Client: The target is a PAS domain-containing protein from Alphaproteobacteria: MMAAVAKPFELFEATIAHRAFLDLDPDAPDFGFFRPLLQYWTDRRGVRVAPARADLDPLELPPALLPHVLLIDVEHDPVDFRYRLAGTAADTIHGQSLKGVRILDLRPEPFARTLHVDLVRMTADLAVQFTELSFTNREDKTRRYRVLRLPLCDETGRLTMILVLADHGAITR

The starting minibinder is: MSKEKFIIILVPDRDGGKATAYILEFDDDGDLSKITSIPNFDPDDLDELVKDLAKDDNVEIDIIRA

This is the structural model for those sequences.
Amino acid sequence: MMAAVAKPFELFEATIAHRAFLDLDPDAPDFGFFRPLLQYWTDRRGVRVAPARADLDPLELPPALLPHVLLIDVEHDPVDFRYRLAGTAADTIHGQSLKGVRILDLRPEPFARTLHVDLVRMTADLAVQFTELSFTNREDKTRRYRVLRLPLCDETGRLTMILVLADHGAITR
Amino acid sequence: MSKEKFIIILVPDRDGGKATAYILEFDDDGDLSKITSIPNFDPDDLDELVKDLAKDDNVEIDIIRA
């Protein structure tokens, strides 16, 4: 029964079955991985819709979350999105260094389009997103990939970055 | 004027022989630009890691032992 060490998920070989927006219930037991980041973000924003990037200090997060964190730069006029920062777990899952990569250039194309649609929605509503992507990998194993996305805004309230925490461990287990 | 900065966070595992090293790299503007994790890191290798990151350049390295 000594199976090989679990391979990193390669999105190019996956068939995407479903993407859902999940209810945000920070007190639910199943939300535990995401709760420290959501609470930190909430504390830092105070009464605003969202904090600025400068309000956040990565050293205030549990270190074990850091490899699963991404930061997306938001461009306007026209709208576009590009990774500013990606932890090593994210790079491993995608099979490439994500820093500098446009969201629309991700592979496979259906994943990129789905993500882009979700990020465009955030430019309009500035809402926290908690999403689940269900897919079947090359080994016919069904996986559920959950992601928390949190807006970061400038002093005028415009979206400038998106802070992301993804449960990459659920993919590779 | 510009200075590369790294913060290394060492988190020992419960077995006591190894750790996980988290390496945070900051750009010239002081913004976090890269995060690397090294599981199963031997703490005896810390001096080599610091030397590799310094590269004889003008580099600031802080170490946090958790």

Consultant: Every structure and binding effect here is computed rather than measured.

Client: Binder L32 rests against target P58 and L85, while S33 grazes target L85 and K99. What is the expected affinity change for L32K/S33Q?

Consultant: A large decrease, with no reliable bound arrangement. Charged lysine probably suits that nonpolar patch poorly, though the two effects aren't separated.

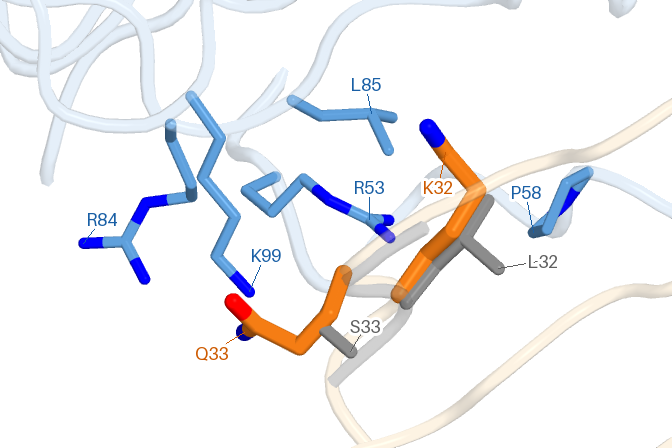
L32K/S33Q is overlaid on the earlier pose, with old side chains gray, new ones orange, and target residues including P58, L85 and K99 blue. The close-ups each come from a single predicted structure, whose polar contacts are dashed; only those that persist from model to model count as bonds in the text.

Client: Binder I9, on the first strand, touches target P63. Could I9V/L32I weaken the interaction?

Consultant: Yes, predicted binding falls sharply, leaving no clear pose. Both swaps stay hydrophobic, so size or branching may matter.

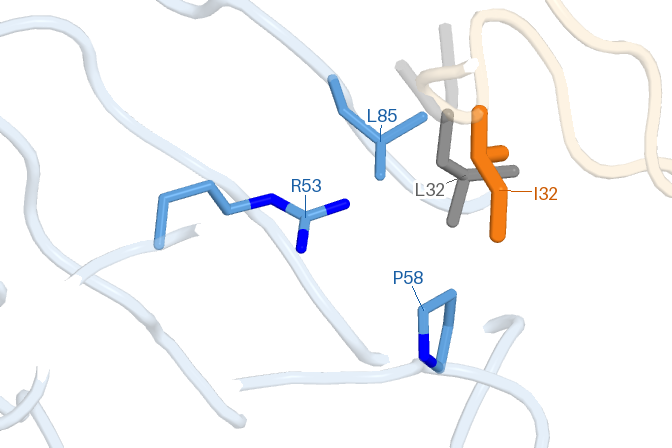
L32I is shown beside target R53, P58 and L85.

Client: Binder R14 sits in a loop without lasting target contact. Does R14A/S33Q disrupt association?

Consultant: No, predicted association is essentially unaffected, and neither swap is kept. Q33 hydrogen-bonds to target K99. Its apparent tolerance points to L32K as the first mutant's problem.

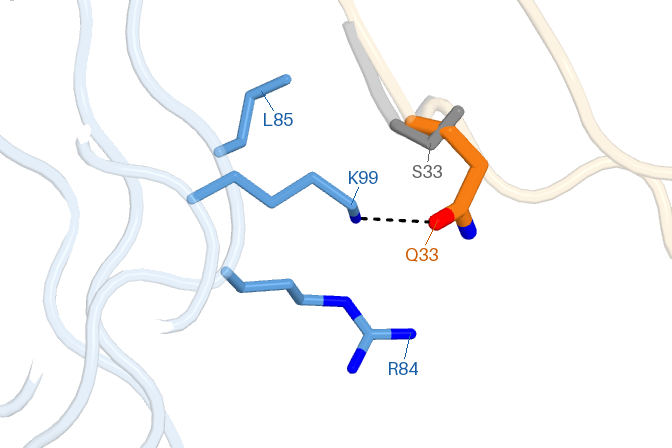
S33Q is shown beside target R84, L85 and K99.

Client: Binder L24 contacts target P58 and L66, and I35 contacts target L66 and L85. Does L24G/I35L bind less well than the start?

Consultant: Yes, far less well in the prediction, with no dependable placement. Glycine removes a hydrophobic side chain and may loosen the second strand.

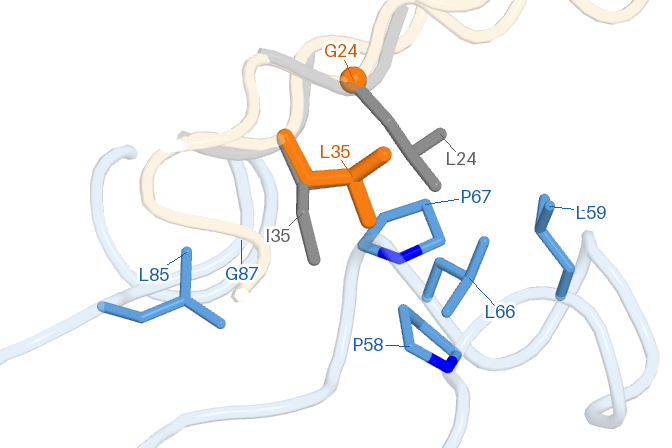
L24G/I35L is overlaid on the earlier pose near target P58, L66 and L85.

Client: Along the third strand from I35, binder S37 brushes target P67 and T88. How should I35R/S37T change affinity?

Consultant: A steep drop is expected, and no convincing complex emerges. Arginine probably fits badly between the target's leucines.

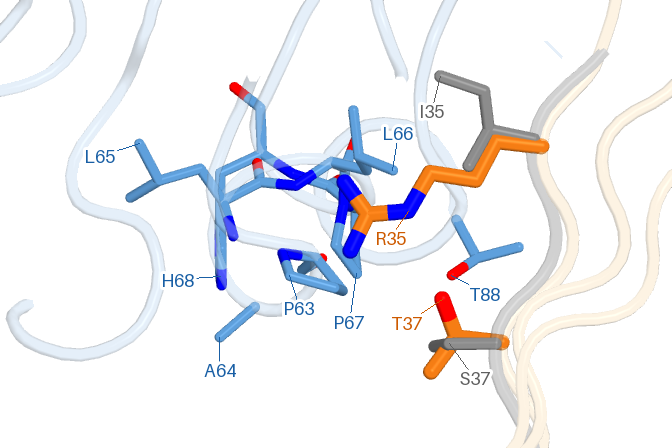
I35R/S37T is overlaid on the earlier pose near target L66, P67 and T88.

Client: Binder K34 only skims target L85. Could K34L/I35V weaken the interaction?

Consultant: Yes, it is predicted to weaken greatly. With the pose uncertain, valine's shorter reach toward those leucines is only a possible cause.

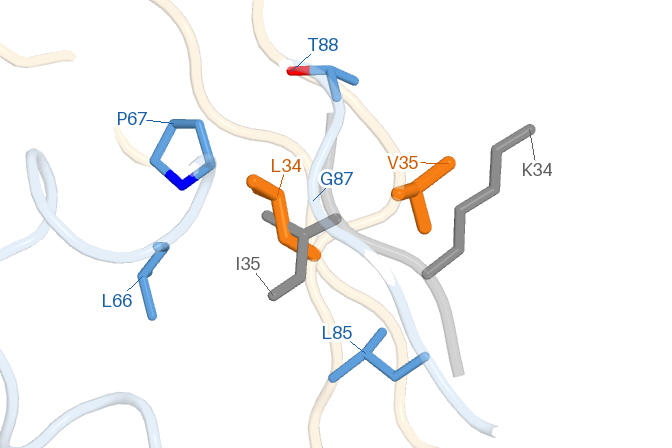
K34L/I35V is overlaid on the earlier pose near target L66 and L85.

Client: Binder D31, beside L32, forms a salt bridge with target R84. Does D31K/L32N disrupt association?

Consultant: Yes, modelled association is severely disrupted, with no settled pose. Lysine may repel that arginine, while asparagine puts a polar group against a nonpolar patch.

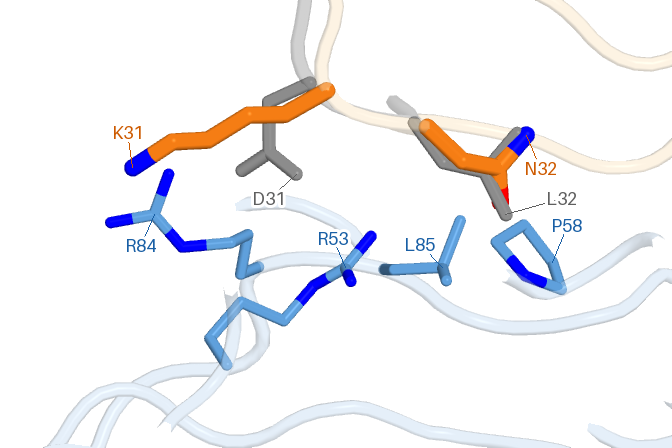
D31K/L32N is overlaid on the earlier pose near target P58, R84 and L85.

Client: Binder Y22 lies against target P63, A64 and P67. Does Y22V/I35S bind less well than the start?

Consultant: Yes, predicted binding is much poorer and the placement unclear. Both side chains shrink, probably sacrificing nonpolar packing.

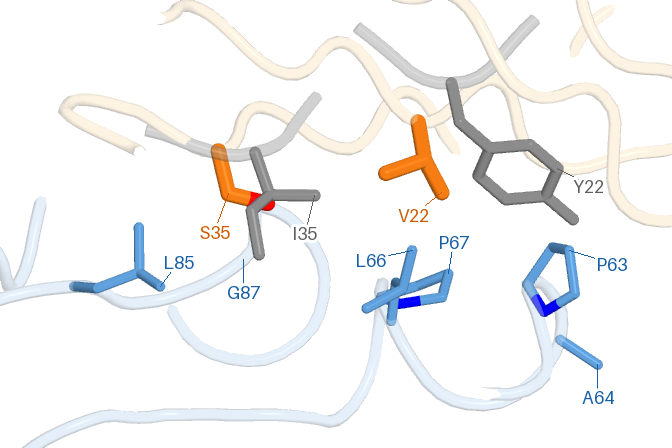
Y22V/I35S is shown with target P63, L66, P67 and L85.

Client: Binder T36 leans on target T88. What affinity change is expected for Y22F/T36N?

Consultant: A decrease. F22 and N36 keep the same partners, so the contacts don't explain it.

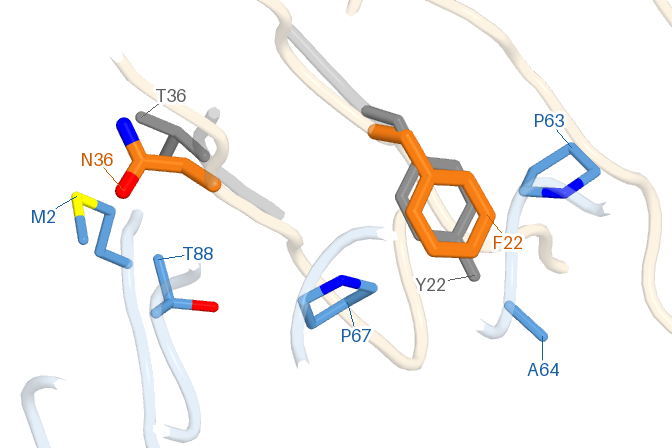
Y22F/T36N is shown with target P63, A64, P67 and T88.

Client: Binder A66, the last residue, has no consistent target partner. Could T36S/A66K weaken the interaction?

Consultant: Unlikely; it is predicted to strengthen it, making this the best design so far. S36 only grazes target T88, and K66 brushes target P63, which leaves the gain unexplained.

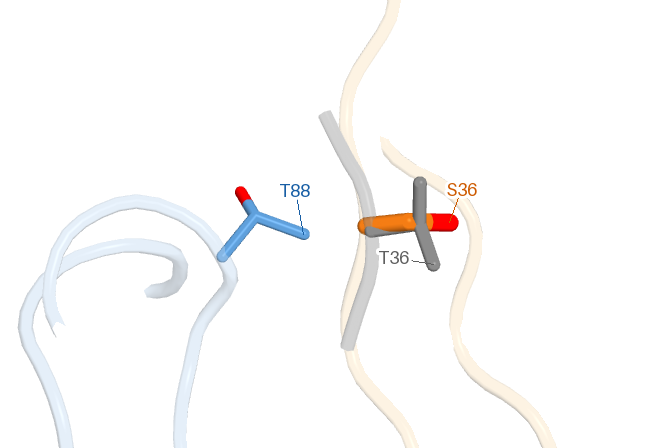
T36S is shown beside target T88.

Client: In that design, binder Y22 still covers target P63, A64 and P67, and D31 pairs with target R53 and R84. Does Y22D/D31E disrupt association?

Consultant: Yes, severely, according to the prediction. D22 touches target L66 instead, and E31 bridges only to target R53. Binder S37 gains target P67, while binder L24 loses target L66. Losing the ring against the prolines and one salt bridge could both hurt.

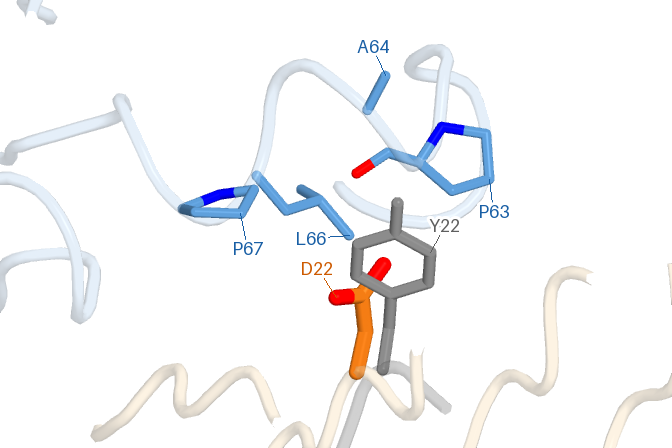
Y22D is shown with target P63, A64, L66 and P67.

Client: Binder I7 contacts target L59, and L32 still meets target P58 and L85. Does I7L/L32E bind less well than the best design so far?

Consultant: Yes, computed binding is far weaker, without a trustworthy pose. A charge at position 32 again seems costly to bury.

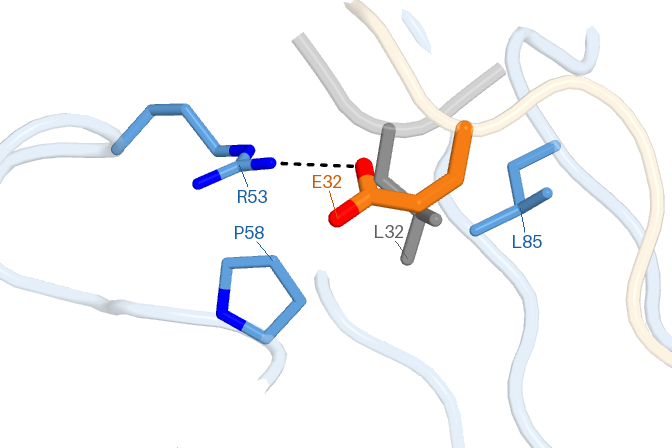
L32E is shown beside target R53, P58 and L85.

Client: With binder I7 on target L59 and I35 on target L66 and L85, what is the expected affinity change for I7M/I35M?

Consultant: A large decrease. Both methionines keep those partners, and M35 adds target V69 and G87, plus backbone hydrogen bonds with target T88. However, binder L24 loses target P58, and binder I64 loses target L59. The longer side chains may displace neighboring packing.

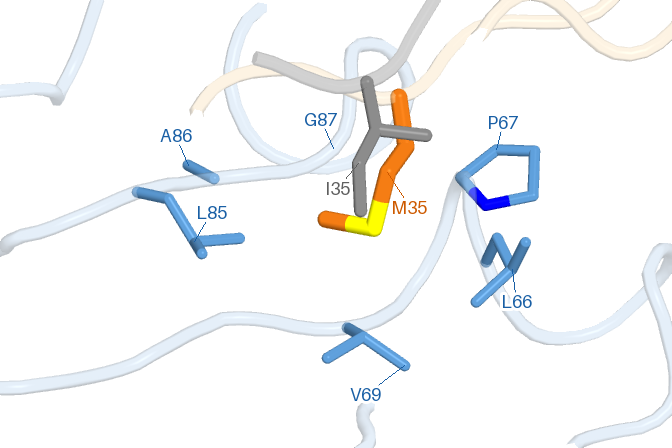
I35M is shown with target L66, V69, L85 and G87.

Client: Binder F26, on the second strand, makes no persistent target contact. Could I7V/F26W weaken the interaction?

Consultant: Unlikely; predicted binding improves, and both swaps carry forward. V7 and W26 both touch target L59, although binder S33 loses a backbone hydrogen bond to target K99. The larger ring plausibly spans a gap, perhaps with valine making room.

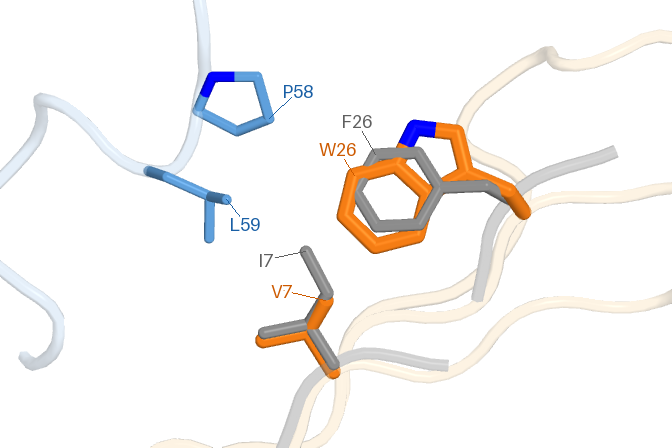
I7V/F26W is shown beside target P58 and L59.

Client: Binder L32 and I35 retain their packing, and I35 now shares a backbone hydrogen bond with target T88. Does L32I/I35T disrupt association?

Consultant: Yes, modelled association is weaker. I32 keeps only target P58, T35 hydrogen-bonds to the backbone of target L66, and binder I64 loses target L59. The new bond probably cannot repay the lost leucine packing.

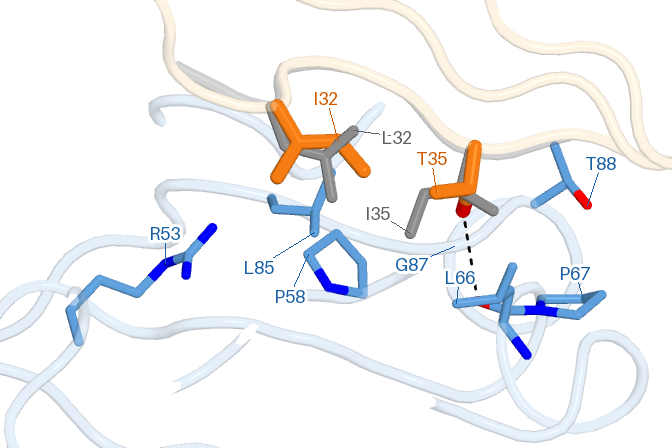
L32I/I35T is shown with target P58, L66, L85 and T88.

Client: Binder S33 and K34 both skim target L85, and S33 also target K99. Does S33Q/K34H bind less well than the best design so far?

Consultant: No, it is predicted to bind better, and both swaps stay. The pose shifts: Q33 meets target L85 and hydrogen-bonds to the backbone of target A86, while H34 nestles against target L66, P67 and T88, hydrogen-bonding to the last. Binder W26 gains target P58, and binder D27 and D31 gain salt bridges to target K99 and R53, respectively. Binder Y22, L24 and L32 lose target P67, P58 and L85, respectively. S33Q brought no gain alongside R14A, so histidine or the pairing may be responsible.

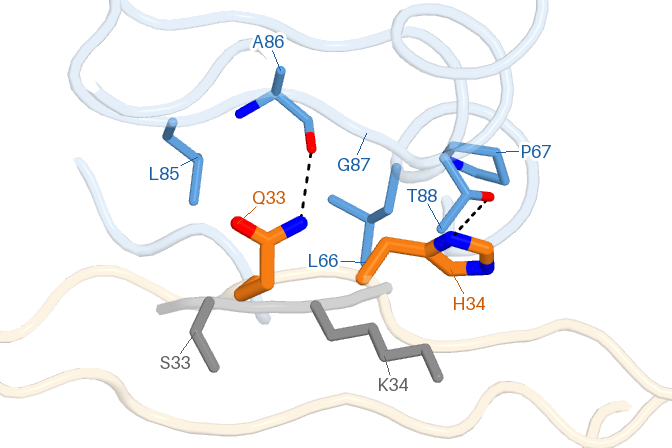
S33Q/K34H is shown near target L66, L85, A86 and T88, with the old binder overlaid on the new pose.

Client: Binder S37 lightly touches target P67, and loop residue D56 has no regular partner. What affinity change is expected for S37A/D56Q?

Consultant: A decrease. A37 grazes target P67 and T88, and the binder shifts. Its V7, Y22 and L24 regain target L59, P67 and P58, respectively, but its W26 loses target P58, and the bridges to target K99 and R53 break. Those losses probably outweigh the recovered packing.

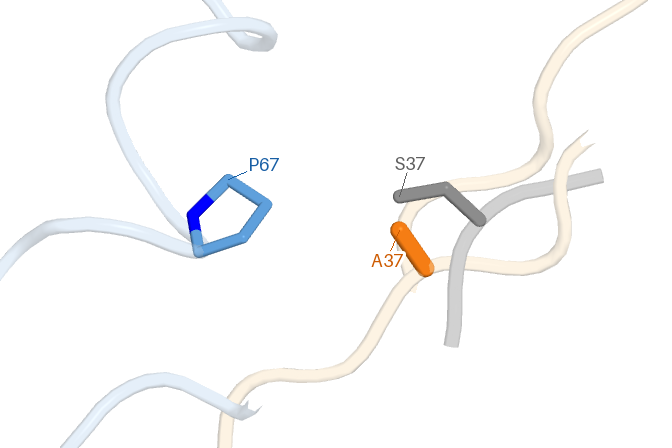
S37A is shown beside target P67.

Client: Which design is best overall?

Consultant: The one carrying I7V/F26W/S33Q/K34H/T36S/A66K, predicted to bind far better than the start through a confidently modelled interface: MSKEKFVIILVPDRDGGKATAYILEWDDDGDLQHISSIPNFDPDDLDELVKDLAKDDNVEIDIIRK

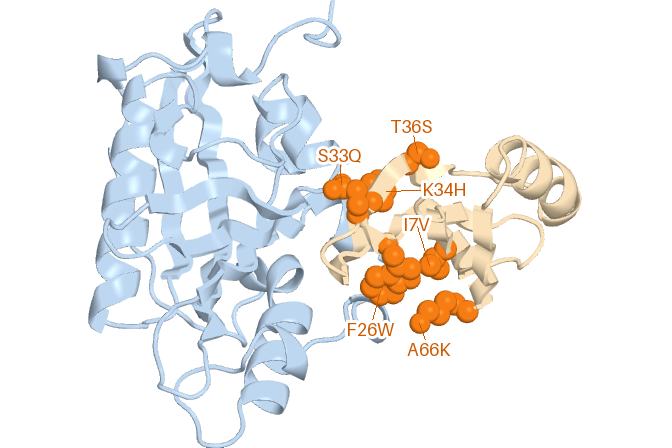
The final complex shows the target in pale blue and the binder in pale orange, with changed side chains as orange spheres.

Client: What does this target want from a binder?

Consultant: The predictions favor a hydrophobic sheet face with polar partners alongside. Aliphatic binder residues I9 and V11 cover target P63, L24 meets target L66, and L32 and I64 meet target L59. Aromatic rings suit binder position 22, against target P63 and A64, and position 26, against target P58 and L59.

Acidic binder residues D27, D29 and D31 complement the target's basic K99, R84 and R53. Binder Q33 and H34 combine packing with hydrogen bonds to target A86 and T88.

The predictions also favor keeping binder L32 and I35, although I35 has no clear contact in the final pose. Every mutant replacing either fares worse, even with similar side chains. Avoid charges there, small replacements for binder Y22 or L24, and charge reversal at binder D31. Because the swaps come in pairs, each single-position preference remains an inference.